# Side-chain swaps in a minibinder against pirin

The target is pirin from Pseudomonadota.

Target sequence: MFSLTPLEAFTHGDDFRALSVRDSERILNPFLGVDHAWMGGPTFPPHRHAGMCAVSYLFADSETGVLNRDSIGTRNLIRPGGLHWMTAGSGIVHEEVPAESGKTVHSLQIFVDLSDGKKSLDPFALIVEPEDVPVVQRGGAIIRIPVGNFDGVRSPISPPTPVTVLDVSLAAGAEIRIPLLTTATGQTLFVLVISGAIACLGRRFAAEGPAIPVVRGPRKEEGVTVAAADGPAQAVVFIGAQLHS

Starting minibinder, the first baseline: RRRFDLWEFWDNFDPDDEDFYRAYLRAAYREYFLGPDDDDDDGDDDFDENGEDFREFRKYMLFMMRLR

Computed backbone of the complex, before any changes:
Amino acid sequence: MFSLTPLEAFTHGDDFRALSVRDSERILNPFLGVDHAWMGGPTFPPHRHAGMCAVSYLFADSETGVLNRDSIGTRNLIRPGGLHWMTAGSGIVHEEVPAESGKTVHSLQIFVDLSDGKKSLDPFALIVEPEDVPVVQRGGAIIRIPVGNFDGVRSPISPPTPVTVLDVSLAAGAEIRIPLLTTATGQTLFVLVISGAIACLGRRFAAEGPAIPVVRGPRKEEGVTVAAADGPAQAVVFIGAQLHS
Amino acid sequence: RRRFDLWEFWDNFDPDDEDFYRAYLRAAYREYFLGPDDDDDDGDDDFDENGEDFREFRKYMLFMMRLR
Repeated sequence: MFSLTPLEAFTHGDDFRALSVRDSERILNPFLGVDHAWMGGPTFPPHRHAGMCAVSYLFADSETGVLNRDSIGTRNLIRPGGLHWMTAGSGIVHEEVPAESGKTVHSLQIFVDLSDGKKSLDPFALIVEPEDVPVVQRGGAIIRIPVGNFDGVRSPISPPTPVTVLDVSLAAGAEIRIPLLTTATGQTLFVLVISGAIACLGRRFAAEGPAIPVVRGPRKEEGVTVAAADGPAQAVVFIGAQLHS
Repeated sequence: RRRFDLWEFWDNFDPDDEDFYRAYLRAAYREYFLGPDDDDDDGDDDFDENGEDFREFRKYMLFMMRLR
């Protein structure tokens, strides 16, 4: 069985929109939330994270990159199609702004928990450039793997909370099966539609919501098939082993 | 530019200062969304903290920073 979790719209000023999923009752464990966002101007003043990870993944169609600056001396450009994983640990301040004025960043802001023993790690960042993101093609599905693994193919980074993020592009009529593996604590899998609509778990889900499916894995392998529902579609699949608090 | 002030604001971070986050959020909102107030430094109440725009900003920033 699966649960439905609300996808809520958020806007601020003229330059920021997001479709947000928030962790409620730890339904997304180890994820704390995800924002599917469009950012057209500086929106995030320098701010502090602690005890968790903040992850930026830019879609390949993002009009511009993100300039990142942080309190441990990192200054870098997060490019369209790339991923920036920031482990806050004991605390880090950062600022992310669009690299080019008048252009829109199209991205996911992904918040991932740290296990209790890792909440005081010294802060650090992991970076996957767009050309280093593995790509797997299976029939009419193209899967980018900015973090984690799929079908024996693994992203080049090893974050402190192991998660998998799959950016799936489906041609019309295409589908892909995403396995859910047995772990000691169980796995969480959820799906966010980026464009178009998908058929998943006997239901239709569209980019504008109003809800997304969440599957919390049993002890045996059970998968989720994600299929294009009405034409081409793009969806992101999030997978992680649940953390004990 | 004015972003230096926000970075220096965090240099004085004290997690036990119950007023720190309120002061930070006011300063950040003023700097990023109200535009330059270049004429004076007495604009303590140049926006409504109970206004919907600031409340939305505060809620989003607190979530993004994962304040419990």

Every structure here is computed, and every verdict on binding comes from a predicted score for the interface, with nothing measured.

## Design 1

Q: What does L6->F + W10->M + E56->S + Y60->H do to the starting binder?

A: Predicted affinity rises, and this becomes the baseline. In helix 3, H60 keeps the tyrosine's hydrogen bond to target D35 and adds one to target H12, while S56 bonds to the backbone of target T11. In helix 1, F6 covers target P45 as well as P46, though M10 gives up the tryptophan's contacts with target P46 and R48. Binder Y32 also loses its bond to target E95. The new polar contacts may outweigh these losses, but no single swap can take the credit.

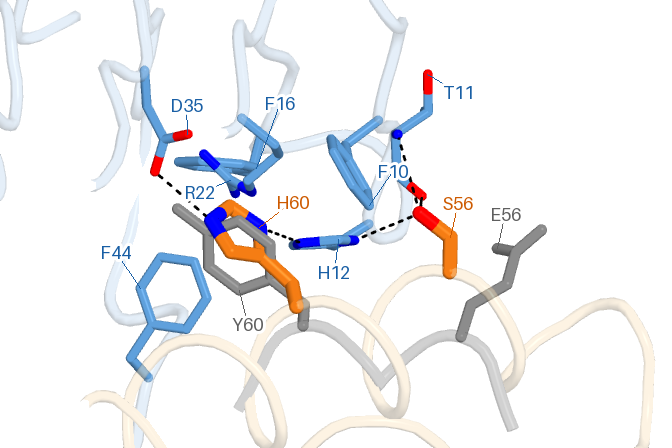
Y60->H and E56->S near target T11, H12 and D35, with old side chains gray, new ones orange and target residues blue. Only one of the repeated predictions is pictured each time, with dashes for its possible hydrogen bonds; the description keeps to bonds found in a majority of the models.

## Design 2

Q: How does W7->Y + A28->L + K59->M + R68->I fare?

A: It is predicted to weaken binding greatly, and no reliable pose emerges. In the baseline, binder W7 spreads over target P46, R69, D70, S71, V93 and H94, and binder K59 forms a salt bridge with target E8. A smaller ring and a lost charge are plausible causes.

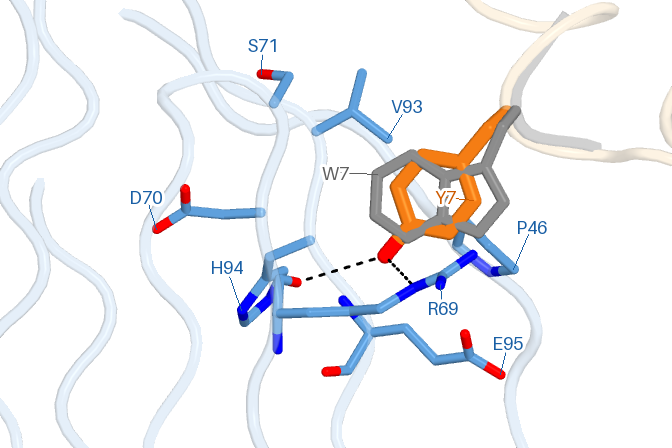
W7->Y beside target P46, R69, V93 and H94.

## Design 3

Q: What follows from M10->H + F13->Y + K59->H + M64->S?

A: The set is predicted to be tolerated, scoring about level, and the baseline stays. H10 adds a hydrogen bond to the backbone of target P46, and Y13 still rests on target R48. H59 trades the salt bridge for hydrogen bonds to target E8 and R22. S64 leaves target F44 but keeps the backbone bond to target H49. Gains and losses seem to cancel.

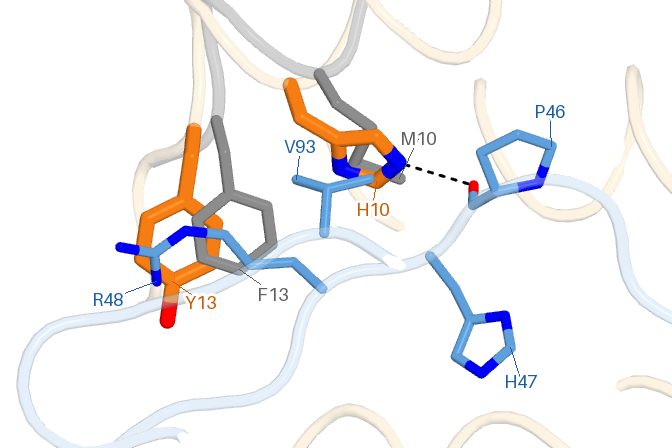
M10->H and F13->Y near target P46, H47, R48 and V93.

## Design 4

Q: What happens with Y32->W + R68->Y?

A: Predicted affinity falls sharply. In helix 2, binder Y32 lies against target P42, T43 and P45, whereas tryptophan meets only P45. Y68 gains packing on target L32 and M52, so a poor fit of the bulkier ring at position 32 is the likelier cause.

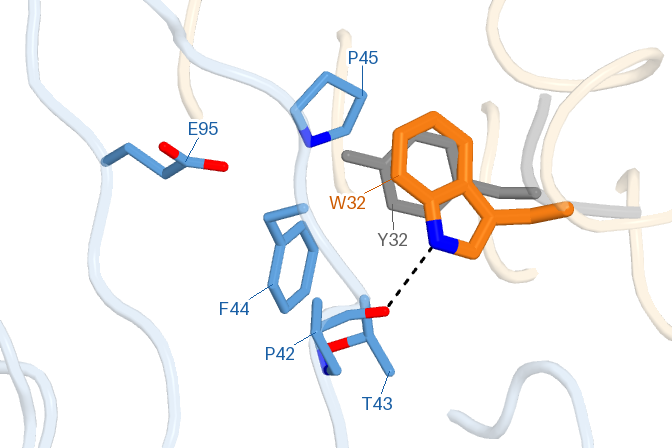
Y32->W beside target P42, T43 and P45.

## Design 5

Q: Where does F6->W + W7->Y + M10->Q + K59->R land?

A: It is far inferior by the score. W6 and R59 preserve the contacts of the residues they replace. Y7, however, misses target R69, D70 and H94, and Q10 loses target H47. The thinner coverage by helix 1 probably accounts for the drop.

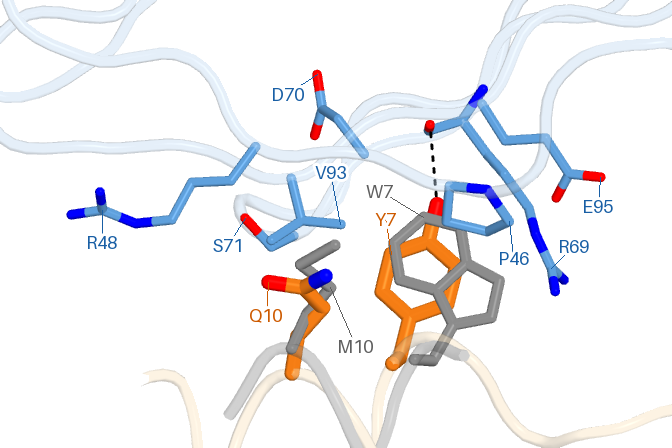
W7->Y and M10->Q near target P46, R69, D70 and V93.

## Design 6

Q: What is the effect of F57->H + F63->L + L67->A + R68->K?

A: The predicted effect is negative. Binder F57 sits against target H12, F44 and P45, but the more polar histidine holds no lasting contact. L63 leaves target F111 and only grazes R22, while A67 loses target L32 and M52. K68 gives up only glancing contacts, so reduced hydrophobic packing looks like the main cost.

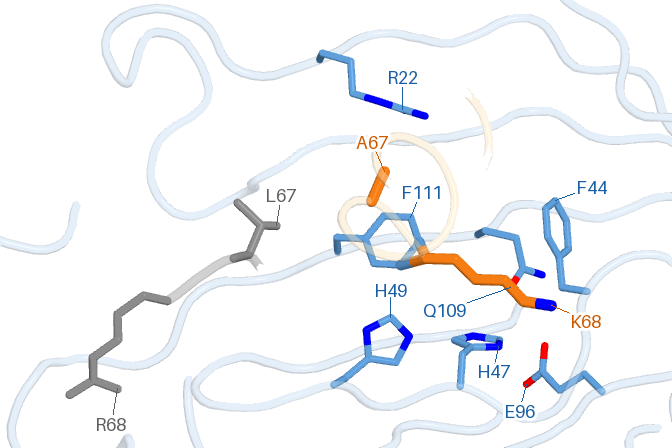
R68->K and L67->A with target R22, H49 and F111, the old binder overlaid on the new pose.

## Design 7

Q: How does F6->Y + F13->I + Y32->F + M64->A compare with the baseline?

A: It is predicted to be very damaging. Y6, I13 and F32 all keep their target partners. A64 loses target F44 and the backbone bond to H49, and binder F57 and M61 lose contact with target F44 and H47, respectively. Helix 3 may be loosening, but small size at position 64 is an incomplete explanation, since design 3 tolerates serine.

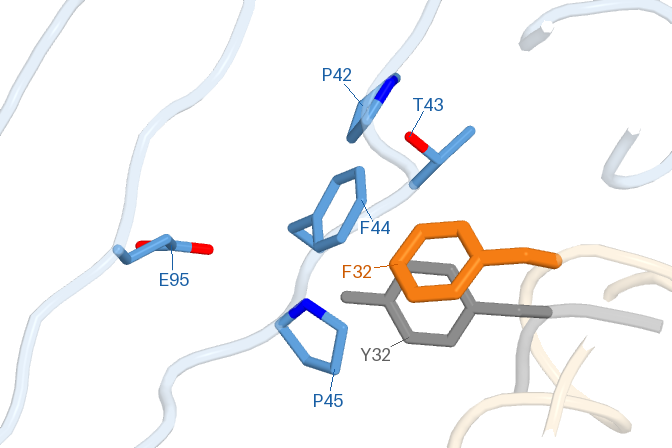
Y32->F beside target P42, T43, P45 and E95.

## Design 8

Q: What comes of D53->E + M64->K?

A: The pair is predicted to strengthen binding and becomes the baseline. Binder position 53 makes no stable target contact before or after. K64 keeps target F44 and the backbone bond to H49, exchanging target F111 for H47. Lysine's long carbon chain can pack much as methionine does, and its charge may suit the nearby target D35, although no salt bridge appears and neither swap is tested alone.

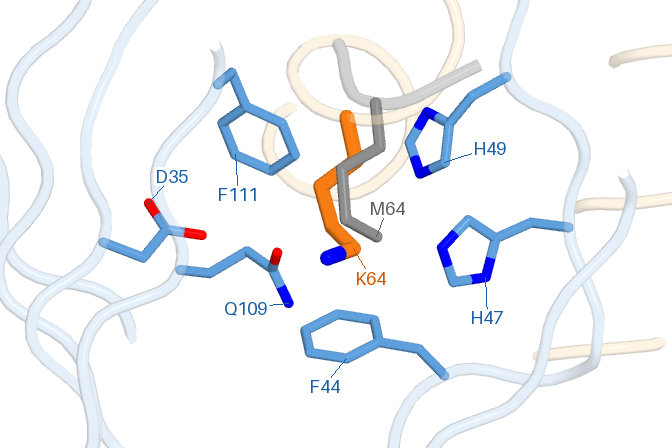
M64->K among target D35, F44, H47, H49 and F111.

## Design 9

Q: What does M10->F + Y24->S + Y32->F + F33->H bring?

A: A steep fall in predicted affinity. In helix 2, binder Y24 hydrogen-bonds to the backbone of target P45 and P46, and the short serine makes no lasting contact. The other swaps look milder: the new F10 adds target P46 and R48, F32 keeps its partners, and H33 loses target G13 but bonds to the backbone of target T43. Losing Y24 is the leading suspect, though binder L67 also leaves target L32 and F111.

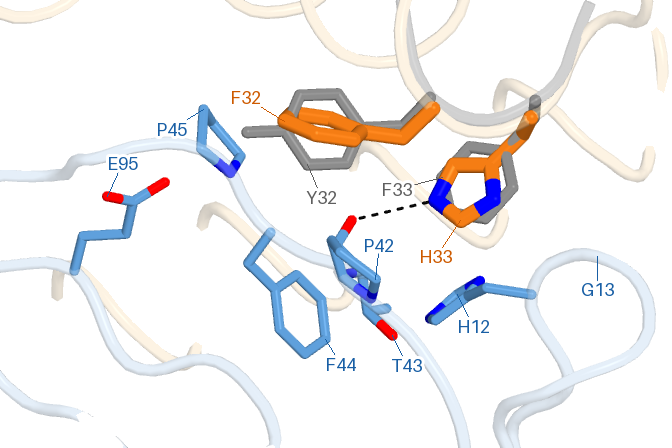
Y32->F and F33->H near target H12, G13, T43 and P45.

## Design 10

Q: What does W7->M do on its own?

A: This swap is predicted to weaken binding severely. Methionine merely brushes target R69, abandoning the rest of the tryptophan's patch, and binder M10 loses target H47. A flexible hydrophobic chain apparently cannot stand in for the broad, rigid indole, which fits the results with tyrosine in designs 2 and 5.

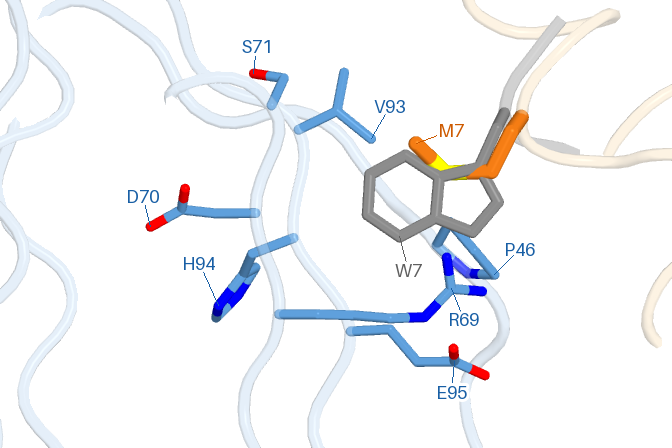
W7->M beside target P46, R69, D70, V93 and H94.

## Design 11

Q: How does F6->Y + M61->E + F63->M + L67->A turn out?

A: The predicted effect is strongly negative, and the binder cannot be placed with confidence. The baseline's M61 packs against target F44 and H47, its F63 against target F10 and R22, and its L67 against target L32 and F111. Putting a charge into that packing while trimming its neighbours could be costly, but without a pose this remains a guess.

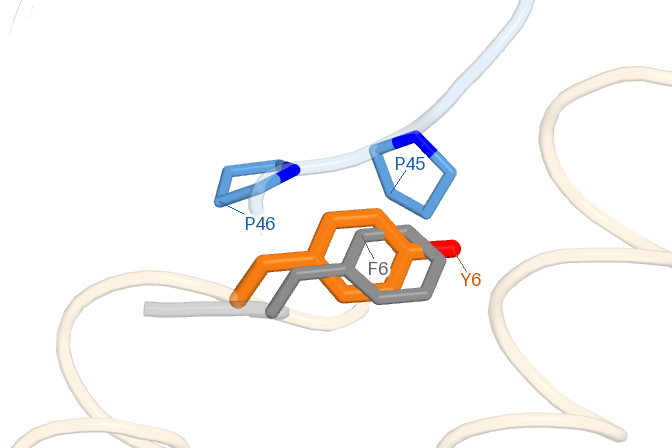
F6->Y beside target P45 and P46.

## Design 12

Q: What is the result of F6->P + S56->D?

A: It is inferior by the score. P6 keeps target P46 but loses P45, and binder Y24 loses its backbone bond to that same target proline. Position 56 only skims the target with either residue. Binder W7 gains a hydrogen bond to target E95, yet the weaker hold on target P45 seems to matter more.

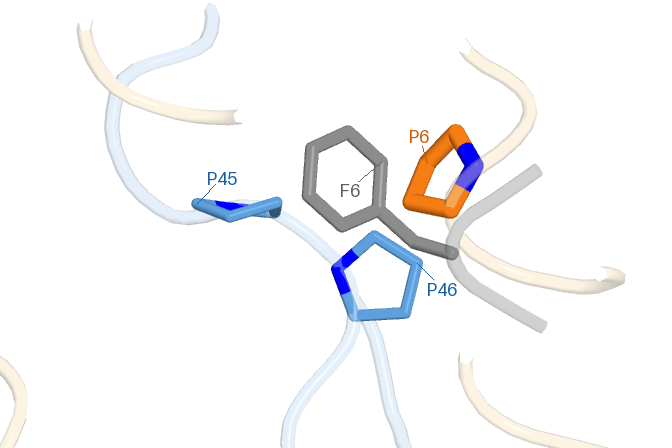
F6->P beside target P45 and P46.

## Design 13

Q: What about Y24->R + K64->V?

A: Predicted affinity falls. Arginine can donate hydrogen bonds, but R24 settles on no target partner, so the tyrosine's backbone bonds vanish. V64 keeps the backbone bond to target H49 while exchanging target F44 and H47 for F111. Either swap could contribute.

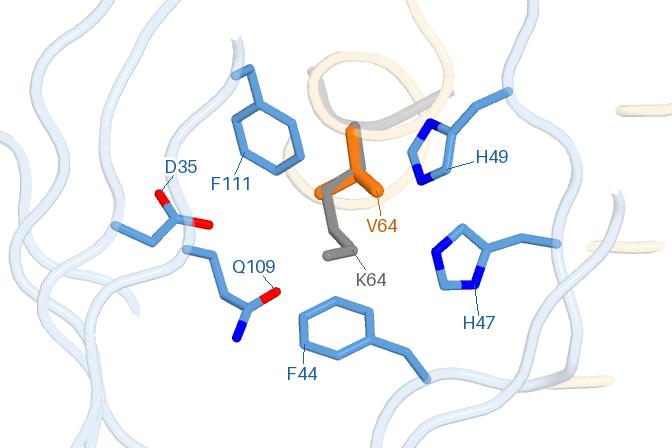
K64->V among target F44, H47, H49 and F111.

## Design 14

Q: What does the single swap L67->W do?

A: It is predicted to be advantageous and becomes the baseline. From the loop after helix 3, W67 packs on target L32 and M52, where leucine meets L32 and F111. Binder F63 now reaches target L32 too, and binder K64 packs on target H49. The larger ring plausibly covers this hydrophobic patch better, consistent with the poor showing of both designs carrying alanine here.

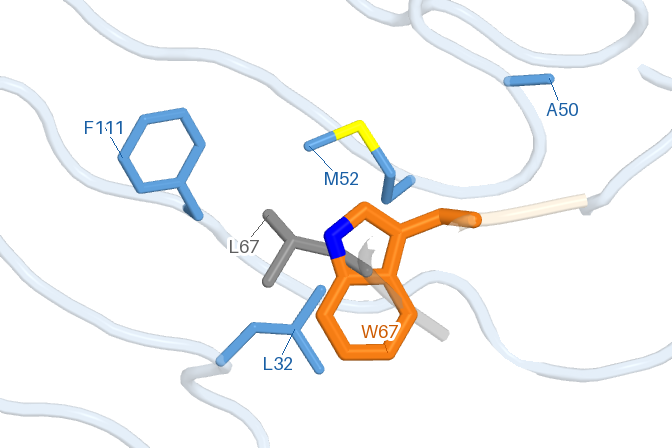
L67->W near target L32, A50, M52 and F111.

## Design 15

Q: How does W7->Q + H60->S + K64->E + R68->Q score?

A: It is far inferior by the score, and the binder shifts on the target. Q7 holds none of the tryptophan's contacts. S60 keeps a hydrogen bond to target H12 but loses target D35, F10, F16 and F44. E64 bonds to target H47 and H49, yet brings a negative charge close to target D35. These new bonds, and one from Q68 to target R48, apparently cannot repay the lost packing and likely repulsion.

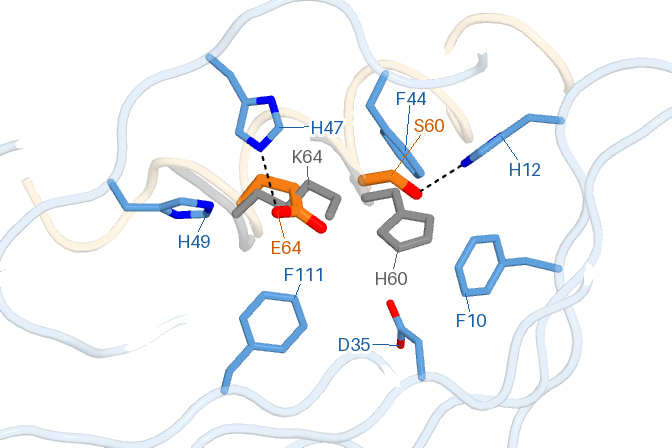
K64->E and H60->S near target H12, D35, F44, H47 and H49.

## Design 16

Q: What happens with Y24->M + F57->V?

A: The pair is predicted to be highly damaging, leaving no trustworthy pose. Methionine lacks tyrosine's hydroxyl for bonding to the backbone of target P45 and P46, and valine offers less surface to target H12 and F44. Both losses may count, as designs 6, 9 and 13 also suggest.

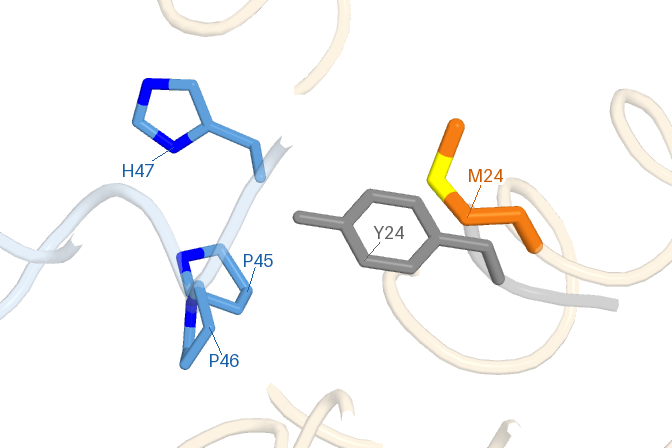
Y24->M near target P45, P46 and H47, the variant overlaid on the earlier design's pose.

## What pirin asks of a binder

The best is design 14, which carries forward the swaps of designs 1 and 8. It is far superior to the start by the score, and its interface is modelled with confidence.

Final sequence: RRRFDFWEFMDNFDPDDEDFYRAYLRAAYREYFLGPDDDDDDGDDDFDENGEEFRSFRKHMLFKMRWR

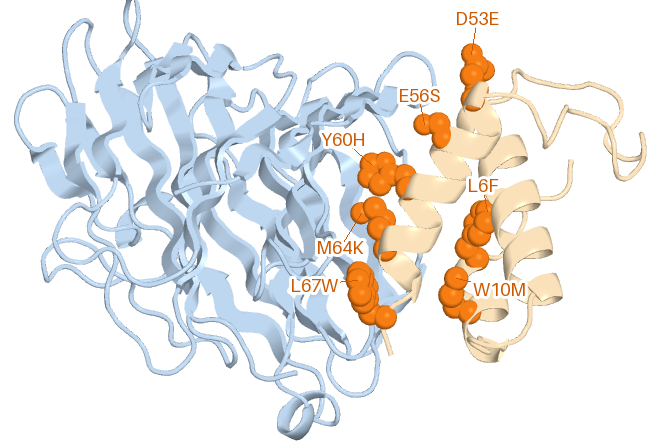
The whole final complex, with the target pale blue, the binder pale orange and side chains that differ from the start as orange spheres.

The predictions favor aromatic side chains around the target's P42 to P46 loop. The clearest case is binder W7, spanning target P46, R69, D70, V93 and H94. They also favor F6 on the target's P45 and P46, Y24 bonding to their backbone, and Y32 alongside. Every design that replaces Y32 scores much lower, though always with other swaps, and the contacts do not explain why phenylalanine would fall short.

Along helix 3, the predictions favor binder F57 and M61 against target F44, a polar residue at 59 facing target E8, and H60 bridging target H12 and D35. Lysine suits position 64 beside target H47 and H49, while F63 and W67 cover the hydrophobic surface around target L32. Binder positions 10 and 13 appear to allow some variation.

The predictions argue against replacing W7 and, less directly, against removing the rings at binder positions 6, 24 and 57, shrinking 60, 63 or 67, or placing an acid at 61 or 64.